The chemical problem at this site is how to cover a broad, uneven patch of aromatic and aliphatic side chains, spread over helices, strands and loops, while accommodating the lysines and arginine among them. The target is a Leptospira protein of the polyketide cyclase/dehydrase and lipid transport family, and the binder is a 92-residue, three-helix minibinder. All structures and binding outcomes here are computed predictions, with nothing measured in an assay.

Target sequence: MNPQTIVTSIEIQASPEKIWSIFTDFPKFPSWNPFLKRILGKPAKGGTIIVFDYYFTGVYLPTKALIYELTDSKSISWKGAFPLFFKYMFAGDHRFTFEKITPGRTKFSHTAILTGIMPSLFNSHIQTAVRNSHIKMNQKLKELSEDNF

Starting binder: SGLSLDEEEDLVEALQDVIKDHDDETEKRLLKFTQKESKKVFDKVYEMAANPDDDETEEENEEKILKYALKQYDKIEVLFQKFFAKLVKELQ

Predicted structure:
């Protein structure tokens, strides 16, 4: 089964630190994030989290993930799987970077590498609806980060 | 209790063969089962987050919810193993 890769990015008129504070406030995700509907656990390297990712209308799949990389205000990455045979059913490696362009401008990037039987079975849906949910997440993060109150 | 390593490998191989010959109904069954099991956990987590115990800190409630979700993740794995074993048997 071939991996399905989604790469998205957006420029945000805010510092990496401000965007980071919003993106790592996991308890607030249900109020704004259309892709990562809920994250349970703390934003800490080596920590275990449960992520409810959007993959189908009305369903947010629970994945159990390990945060394997976290550098304050620069990057966070986790990899995990939906239950059943970690590498065979549904696995995702999600990498987020916060690249400072200037003190008030950041390039936020999200790379998702999705592997297993389910991403392969639904590859058209992955490259349309799921990709669009990533783009909507980026747009919402921009709105929140650029909002002065 | 889950499948042994040999049983897991056998199930994966059989499922890969079934995927080659799947139809729209098989995809609908898989999606419906996934939606059902995922929704149960998601709705309970939402309820727990909205209704913390009076004597818990926010951090204590979040830890309790995470522990619940981790336990349900393991239960869902067993349910999926059973679902896929049945699916493979029906479609061979």

Each candidate makes one or two swaps in the incumbent, meaning the best binder so far, and is judged against it.

## Candidate 1: Q81V

The predicted binding change for Q81V is essentially none. Gln81, on binder helix 3, only grazes target Phe85, whereas valine rests against the ring. A nonpolar side chain is a reasonable partner for phenylalanine, but the closer contact brings no clear benefit, so Gln81 stays.

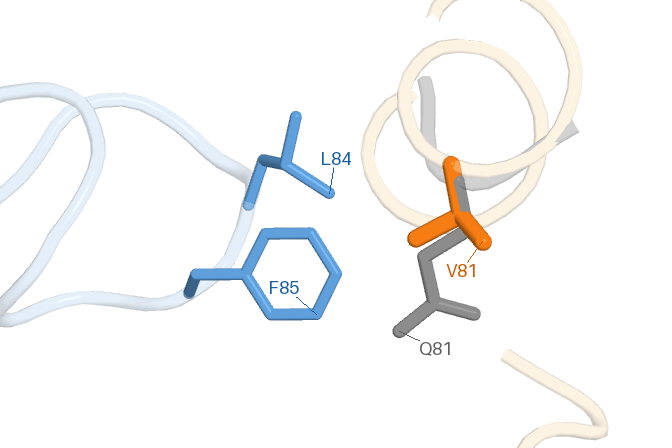
Q81V beside target Leu84 and Phe85, with the old side chain in gray, the new one in orange and target residues in blue. Each close-up shows one of several predicted models, with close polar atoms joined by dashes; the text goes by what most predictions agree on, which may be fewer bonds.

## Candidate 2: A69T

With A69T introduced, predicted affinity falls. Ala69 on binder helix 3 sits against Ile50 in a target strand. Threonine also reaches target Phe52, but binder Val45 and Leu66 lose target Leu40, and binder Tyr73 loses its hydrogen bond to the backbone of target Ala81. The larger, branched side chain probably disturbs the fit of its neighbours. Alanine stays.

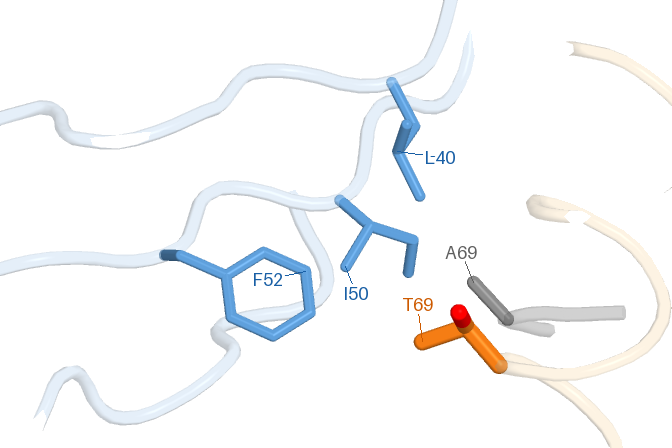
A69T with target Leu40, Ile50 and Phe52.

## Candidate 3: A69I

The modelled interaction of the A69I variant is far weaker than the incumbent's. The binder cannot be placed reliably, so there are no new contacts to compare with alanine's contact with target Ile50. Since both polar threonine and nonpolar isoleucine do worse, bulk or branching is the likely trouble. The swap is dropped.

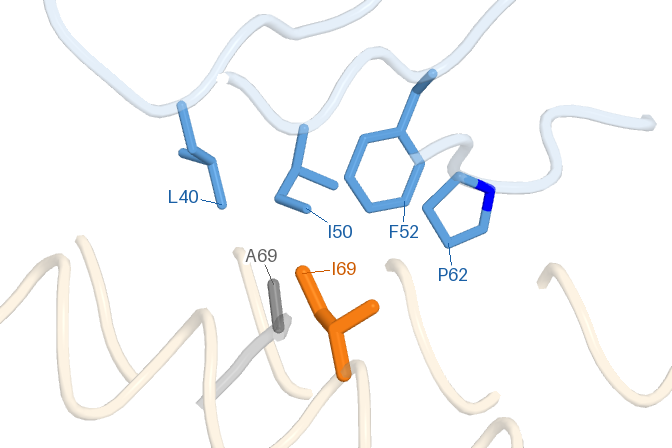
A69I with target Leu40, Ile50, Phe52 and Pro62.

## Candidate 4: F80L

For F80L, the computed change in binding is a decrease. Phe80 on binder helix 3 lies against target Leu84 in the incumbent. Leucine is still hydrophobic but may offer too little surface to replace the ring, although the variant's pose is too uncertain to confirm that. Phe80 is retained.

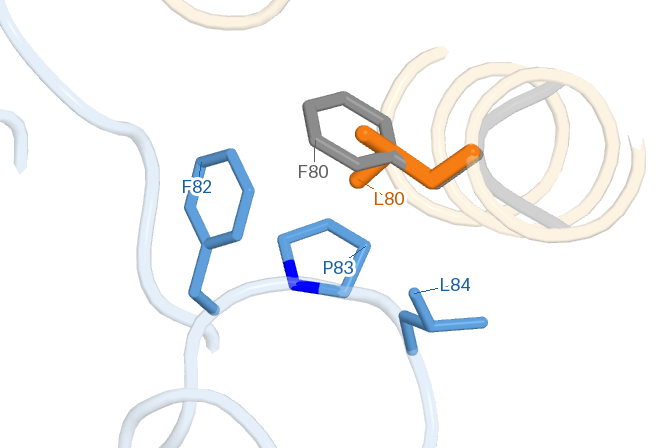
F80L near target Phe82, Pro83 and Leu84.

## Candidate 5: L66F

With L66F in place, expected affinity holds steady. Leu66 on binder helix 3 contacts target Leu40, and phenylalanine extends that to target Gly41, Thr48, Ile49 and Ile50. There seems to be room for a ring here, but touching more residues need not mean a better fit. The starting design remains the incumbent.

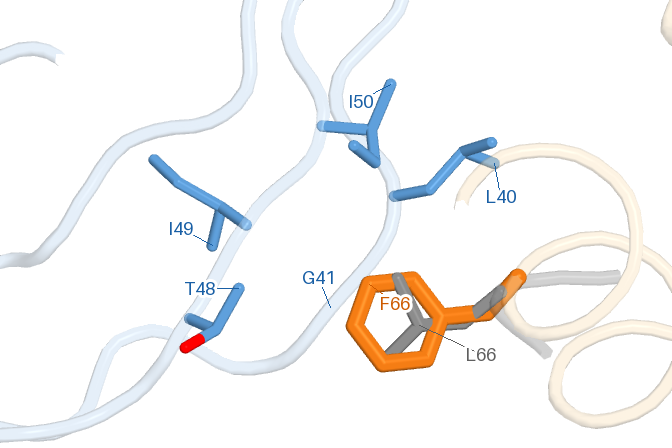
L66F with target Leu40, Gly41, Thr48, Ile49 and Ile50.

## Candidate 6: F84V

The F84V variant gains a great deal of predicted binding strength over the incumbent. On binder helix 3, Phe84 contacts target Leu84 and Met89, while the smaller valine meets target Phe85. Binder Phe80 now reaches target Met89, and binder Val45 and Leu66 pick up target Phe52 and Ile50 respectively, although binder Tyr73 loses Ile50.

Such widespread changes suggest that the bulky ring keeps the two surfaces from settling together. F84V is carried forward.

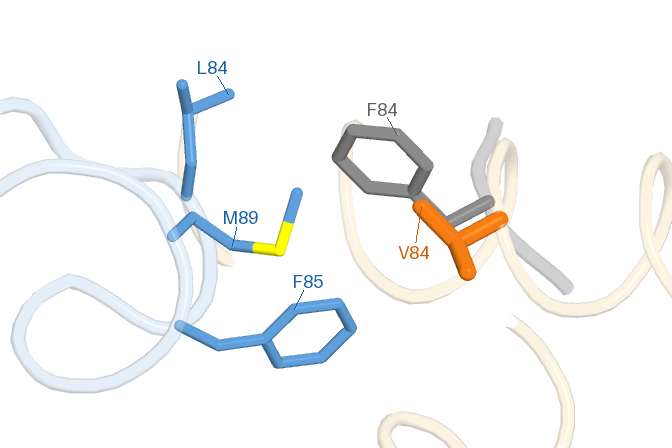
F84V with target Leu84, Phe85 and Met89.

## Candidate 7: E8I

The predicted effect of E8I on binding is an increase. Glu8 on binder helix 1 puts a charged side chain against target Phe85, whereas isoleucine contacts both that ring and target Tyr88. A hydrocarbon plausibly suits this aromatic pair better than a carboxylate, which is costly to take out of water.

Hydrogen bonds also appear from binder Glu9 to target Tyr88 and from binder Gln35 to the backbone of target Thr57. E8I joins F84V in the incumbent.

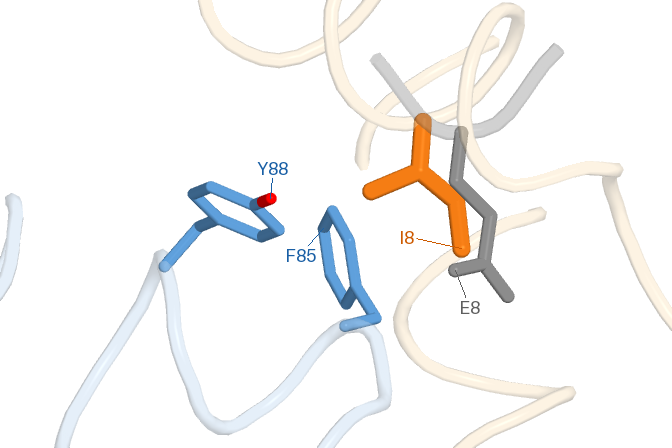
E8I beside target Phe85 and Tyr88.

## Candidate 8: E9I

With E9I introduced, modelled affinity stays about level. Glu9 on binder helix 1 lies against target Tyr88 and hydrogen-bonds to it, while isoleucine hardly reaches it. Binder Leu5 gains a contact with target Leu84, which may compensate, or the hydrogen bond may be worth little in competition with water. Glu9 stays.

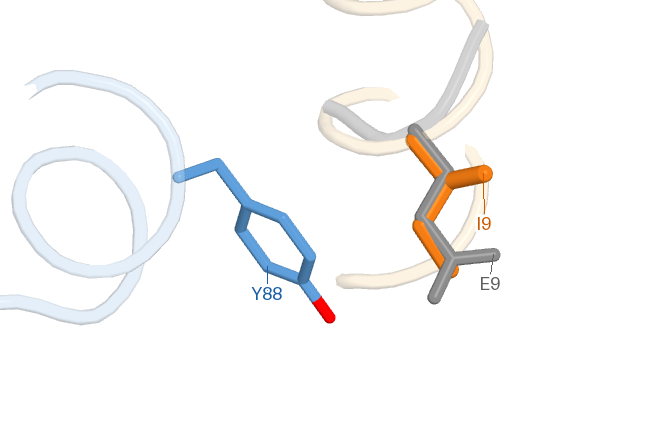
E9I beside target Tyr88.

## Candidate 9: Q16A/L30F

The Q16A/L30F variant loses a great deal of predicted strength against the incumbent. On binder helix 1, alanine keeps only a trace of Gln16's contact with target Ile117. On helix 2, Leu30 contacts target Met118, and phenylalanine adds target Met89, Leu121 and Phe122.

Meanwhile, binder Ile19 and Leu31 lose target Leu121 and Phe122 respectively, so the ring may be displacing its neighbours. Neither swap is tested alone, so the blame cannot be assigned, and both are dropped.

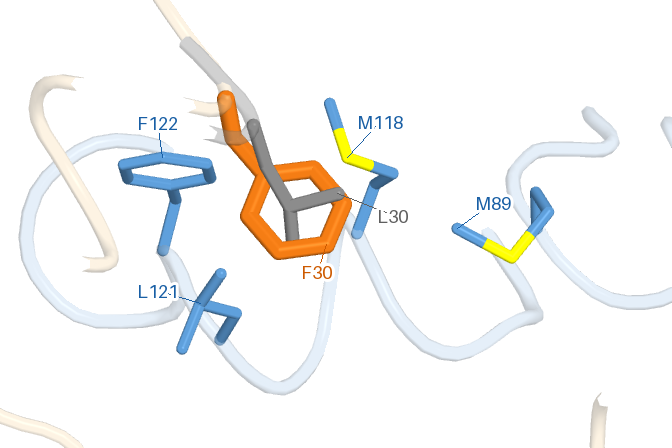
L30F among target Met89, Met118, Leu121 and Phe122.

## Candidate 10: E27K/Y46E

For E27K/Y46E, the computed binding change is an increase. Both positions are on binder helix 2. Lys27 contacts target Leu121 and Phe122 just as glutamate does, presumably through its methylene groups. Tyr46 only brushes target Arg38, whereas Glu46 forms a salt bridge with it, though binder Val45 loses target Arg38 and Leu40.

The charge pair is an appealing explanation, but the swaps arrive together and neither can claim the gain. Both enter the incumbent.

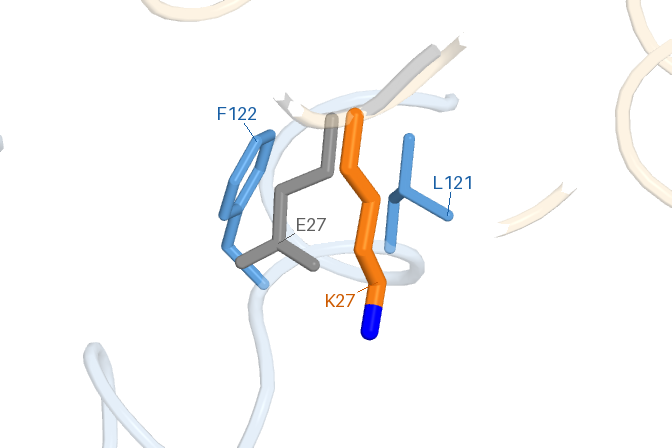
E27K with target Leu121 and Phe122.

## Candidate 11: L15T/Q35L

With L15T/Q35L introduced, predicted affinity falls sharply. Leu15 on binder helix 1 lies against target Met89 and Ile117, while the shorter, more polar threonine holds no consistent contact. On helix 2, Leu35 keeps target Val59 and adds Leu61, but cannot make glutamine's hydrogen bond to the target Thr57 backbone.

Binder Ile8 also loses target Tyr88, and binder Glu9 no longer hydrogen-bonds to it. That suggests helix 1 loosens without its leucine, though the pair does not isolate this. Neither swap is kept.

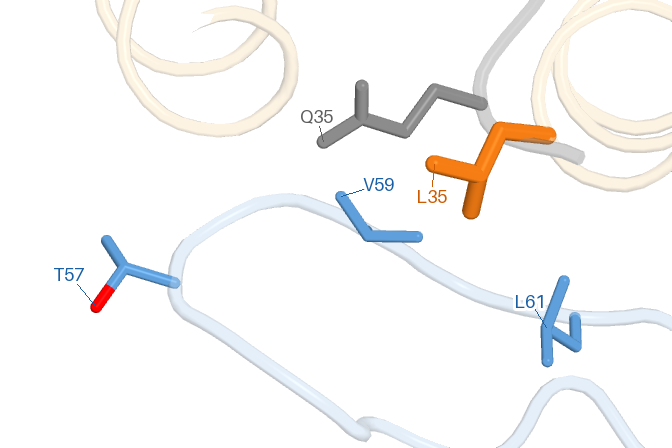
Q35L with target Thr57, Val59 and Leu61.

## Candidate 12: Q16M/K27V

The interaction made by Q16M/K27V is expected to be far weaker than the incumbent's. Binder Met16 keeps glutamine's contact with target Ile117 and adds target Met1. Binder Val27 keeps target Leu121 but, unlike lysine, misses Phe122.

Along binder helix 2, Leu31, Thr34 and Val45 lose target Phe122, Phe56 and Phe52 respectively, although other contacts form. Valine's short reach and low helix propensity could be responsible, but so could the methionine. Both swaps are dropped.

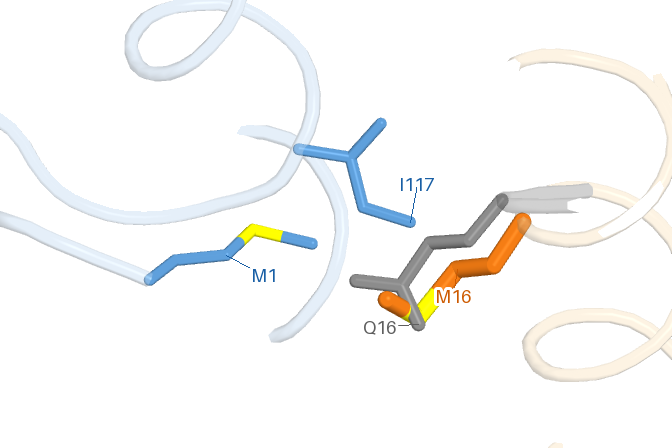
Q16M with target Met1 and Ile117.

## Candidate 13: Q35K/L70E

The predicted binding change for Q35K/L70E is negligible. Binder Lys35 preserves glutamine's hydrogen bond to the target Thr57 backbone and its contact with target Val59. On helix 3, Glu70 retains leucine's contact with target Ile50 but loses target Lys64, so a nearby opposite charge does not guarantee a salt bridge. The incumbent stands.

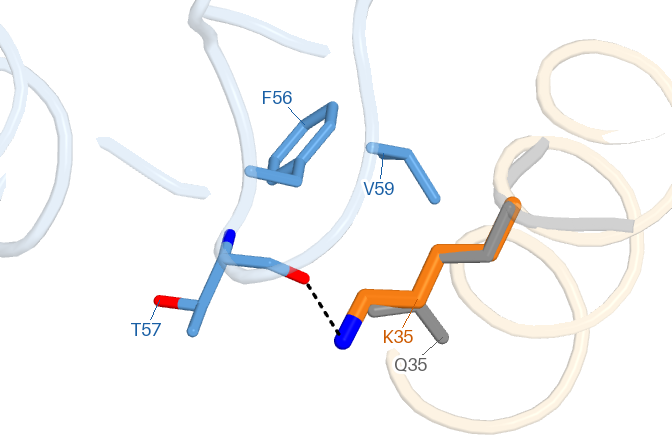
Q35K beside target Phe56, Thr57 and Val59.

## Candidate 14: Q35M/E77D

With Q35M/E77D in place, computed affinity holds steady. Binder Met35 gives up the hydrogen bond to target Thr57 but lies against target Tyr55 and Phe56 as well as Val59. On binder helix 3, Glu77 hydrogen-bonds to the backbone of target Leu84, Phe85 and Phe86, and the shorter aspartate keeps the bonds to Phe85 and Phe86. The gains and losses may cancel, or each may be minor. Neither swap is adopted.

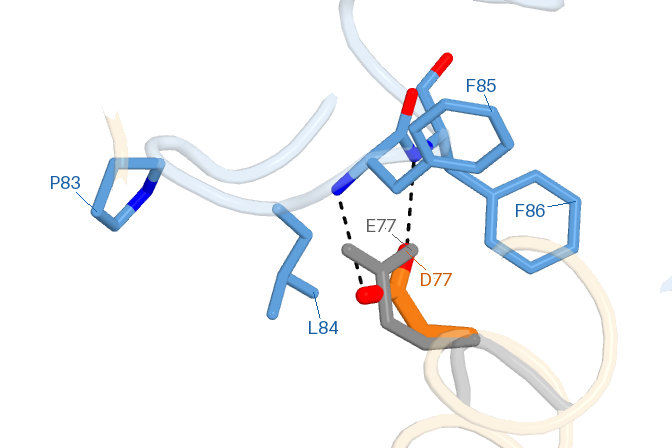
E77D, from the Q35M/E77D pair, with target Pro83, Leu84, Phe85 and Phe86.

## Candidate 15: E77D

E77D alone keeps about the incumbent's predicted strength. Binder Asp77 again loses the backbone hydrogen bond to target Leu84 while holding those to Phe85 and Phe86. Backbone NH groups at the start of a helix are natural partners for a carboxylate, and either acid appears able to serve. Glu77 stays.

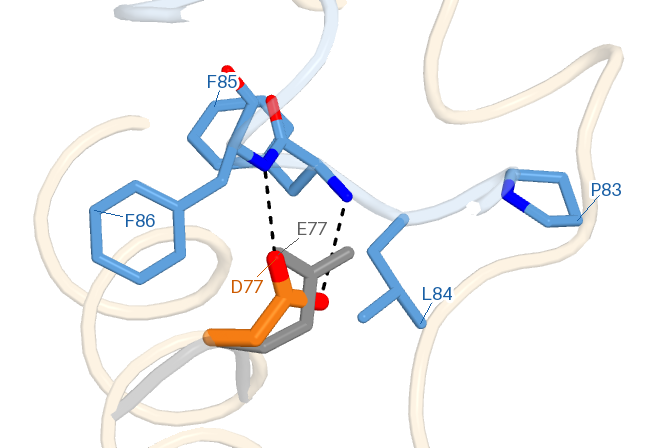
E77D alone with target Pro83, Leu84, Phe85 and Phe86.

## Candidate 16: L5E

For L5E, modelled binding shows no clear change. Near the start of binder helix 1, glutamate contacts target Leu84 as leucine does, while binder Glu77 loses its hydrogen bond to that residue's backbone. Position 5 is probably exposed enough to leave a charge in water. Leu5 is retained.

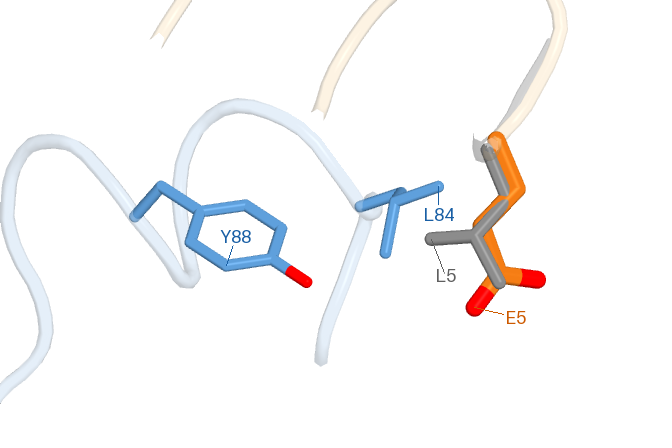
L5E near target Leu84 and Tyr88.

## What this target wants

The best design overall is candidate 10, which carries E8I/E27K/Y46E/F84V and is predicted to bind far better than the start, with a confidently modelled interface.

Final binder: SGLSLDEIEDLVEALQDVIKDHDDETKKRLLKFTQKESKKVFDKVEEMAANPDDDETEEENEEKILKYALKQYDKIEVLFQKFVAKLVKELQ

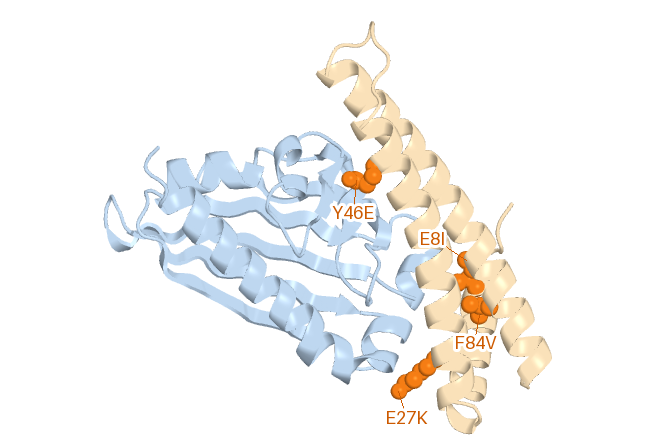
The final complex, with the target in pale blue, the binder in pale orange and the side chains that differ from the start as orange spheres.

The predictions favor hydrophobic side chains sized to fit. Around target Phe85, Phe86, Tyr88 and Met89, that means isoleucine at binder position 8, phenylalanine at 80 and a compact valine at 84. Against target Ile50, they favor alanine at binder position 69. Binder Phe42 and Tyr73 also make broad contacts, though neither is varied.

The favored polar arrangement has an acid at binder position 77 facing the target backbone, with Lys27 and Glu46 taken together, the latter pairing with target Arg38. Binder Leu15, Gln16 and Leu30, facing target Ile117 and Met118, are worth preserving, although that evidence comes only from paired swaps. Binder positions 5, 9, 66 and 81 tolerate the swaps tried, as do 35 and 70 in the pairs containing Lys35 or Met35.

The predictions argue against branched side chains at binder position 69, leucine at 80, a bulky ring at 84 and a carboxylate at 8. They also warn against choosing a larger side chain just because it touches more of the target, without checking what its neighbours lose.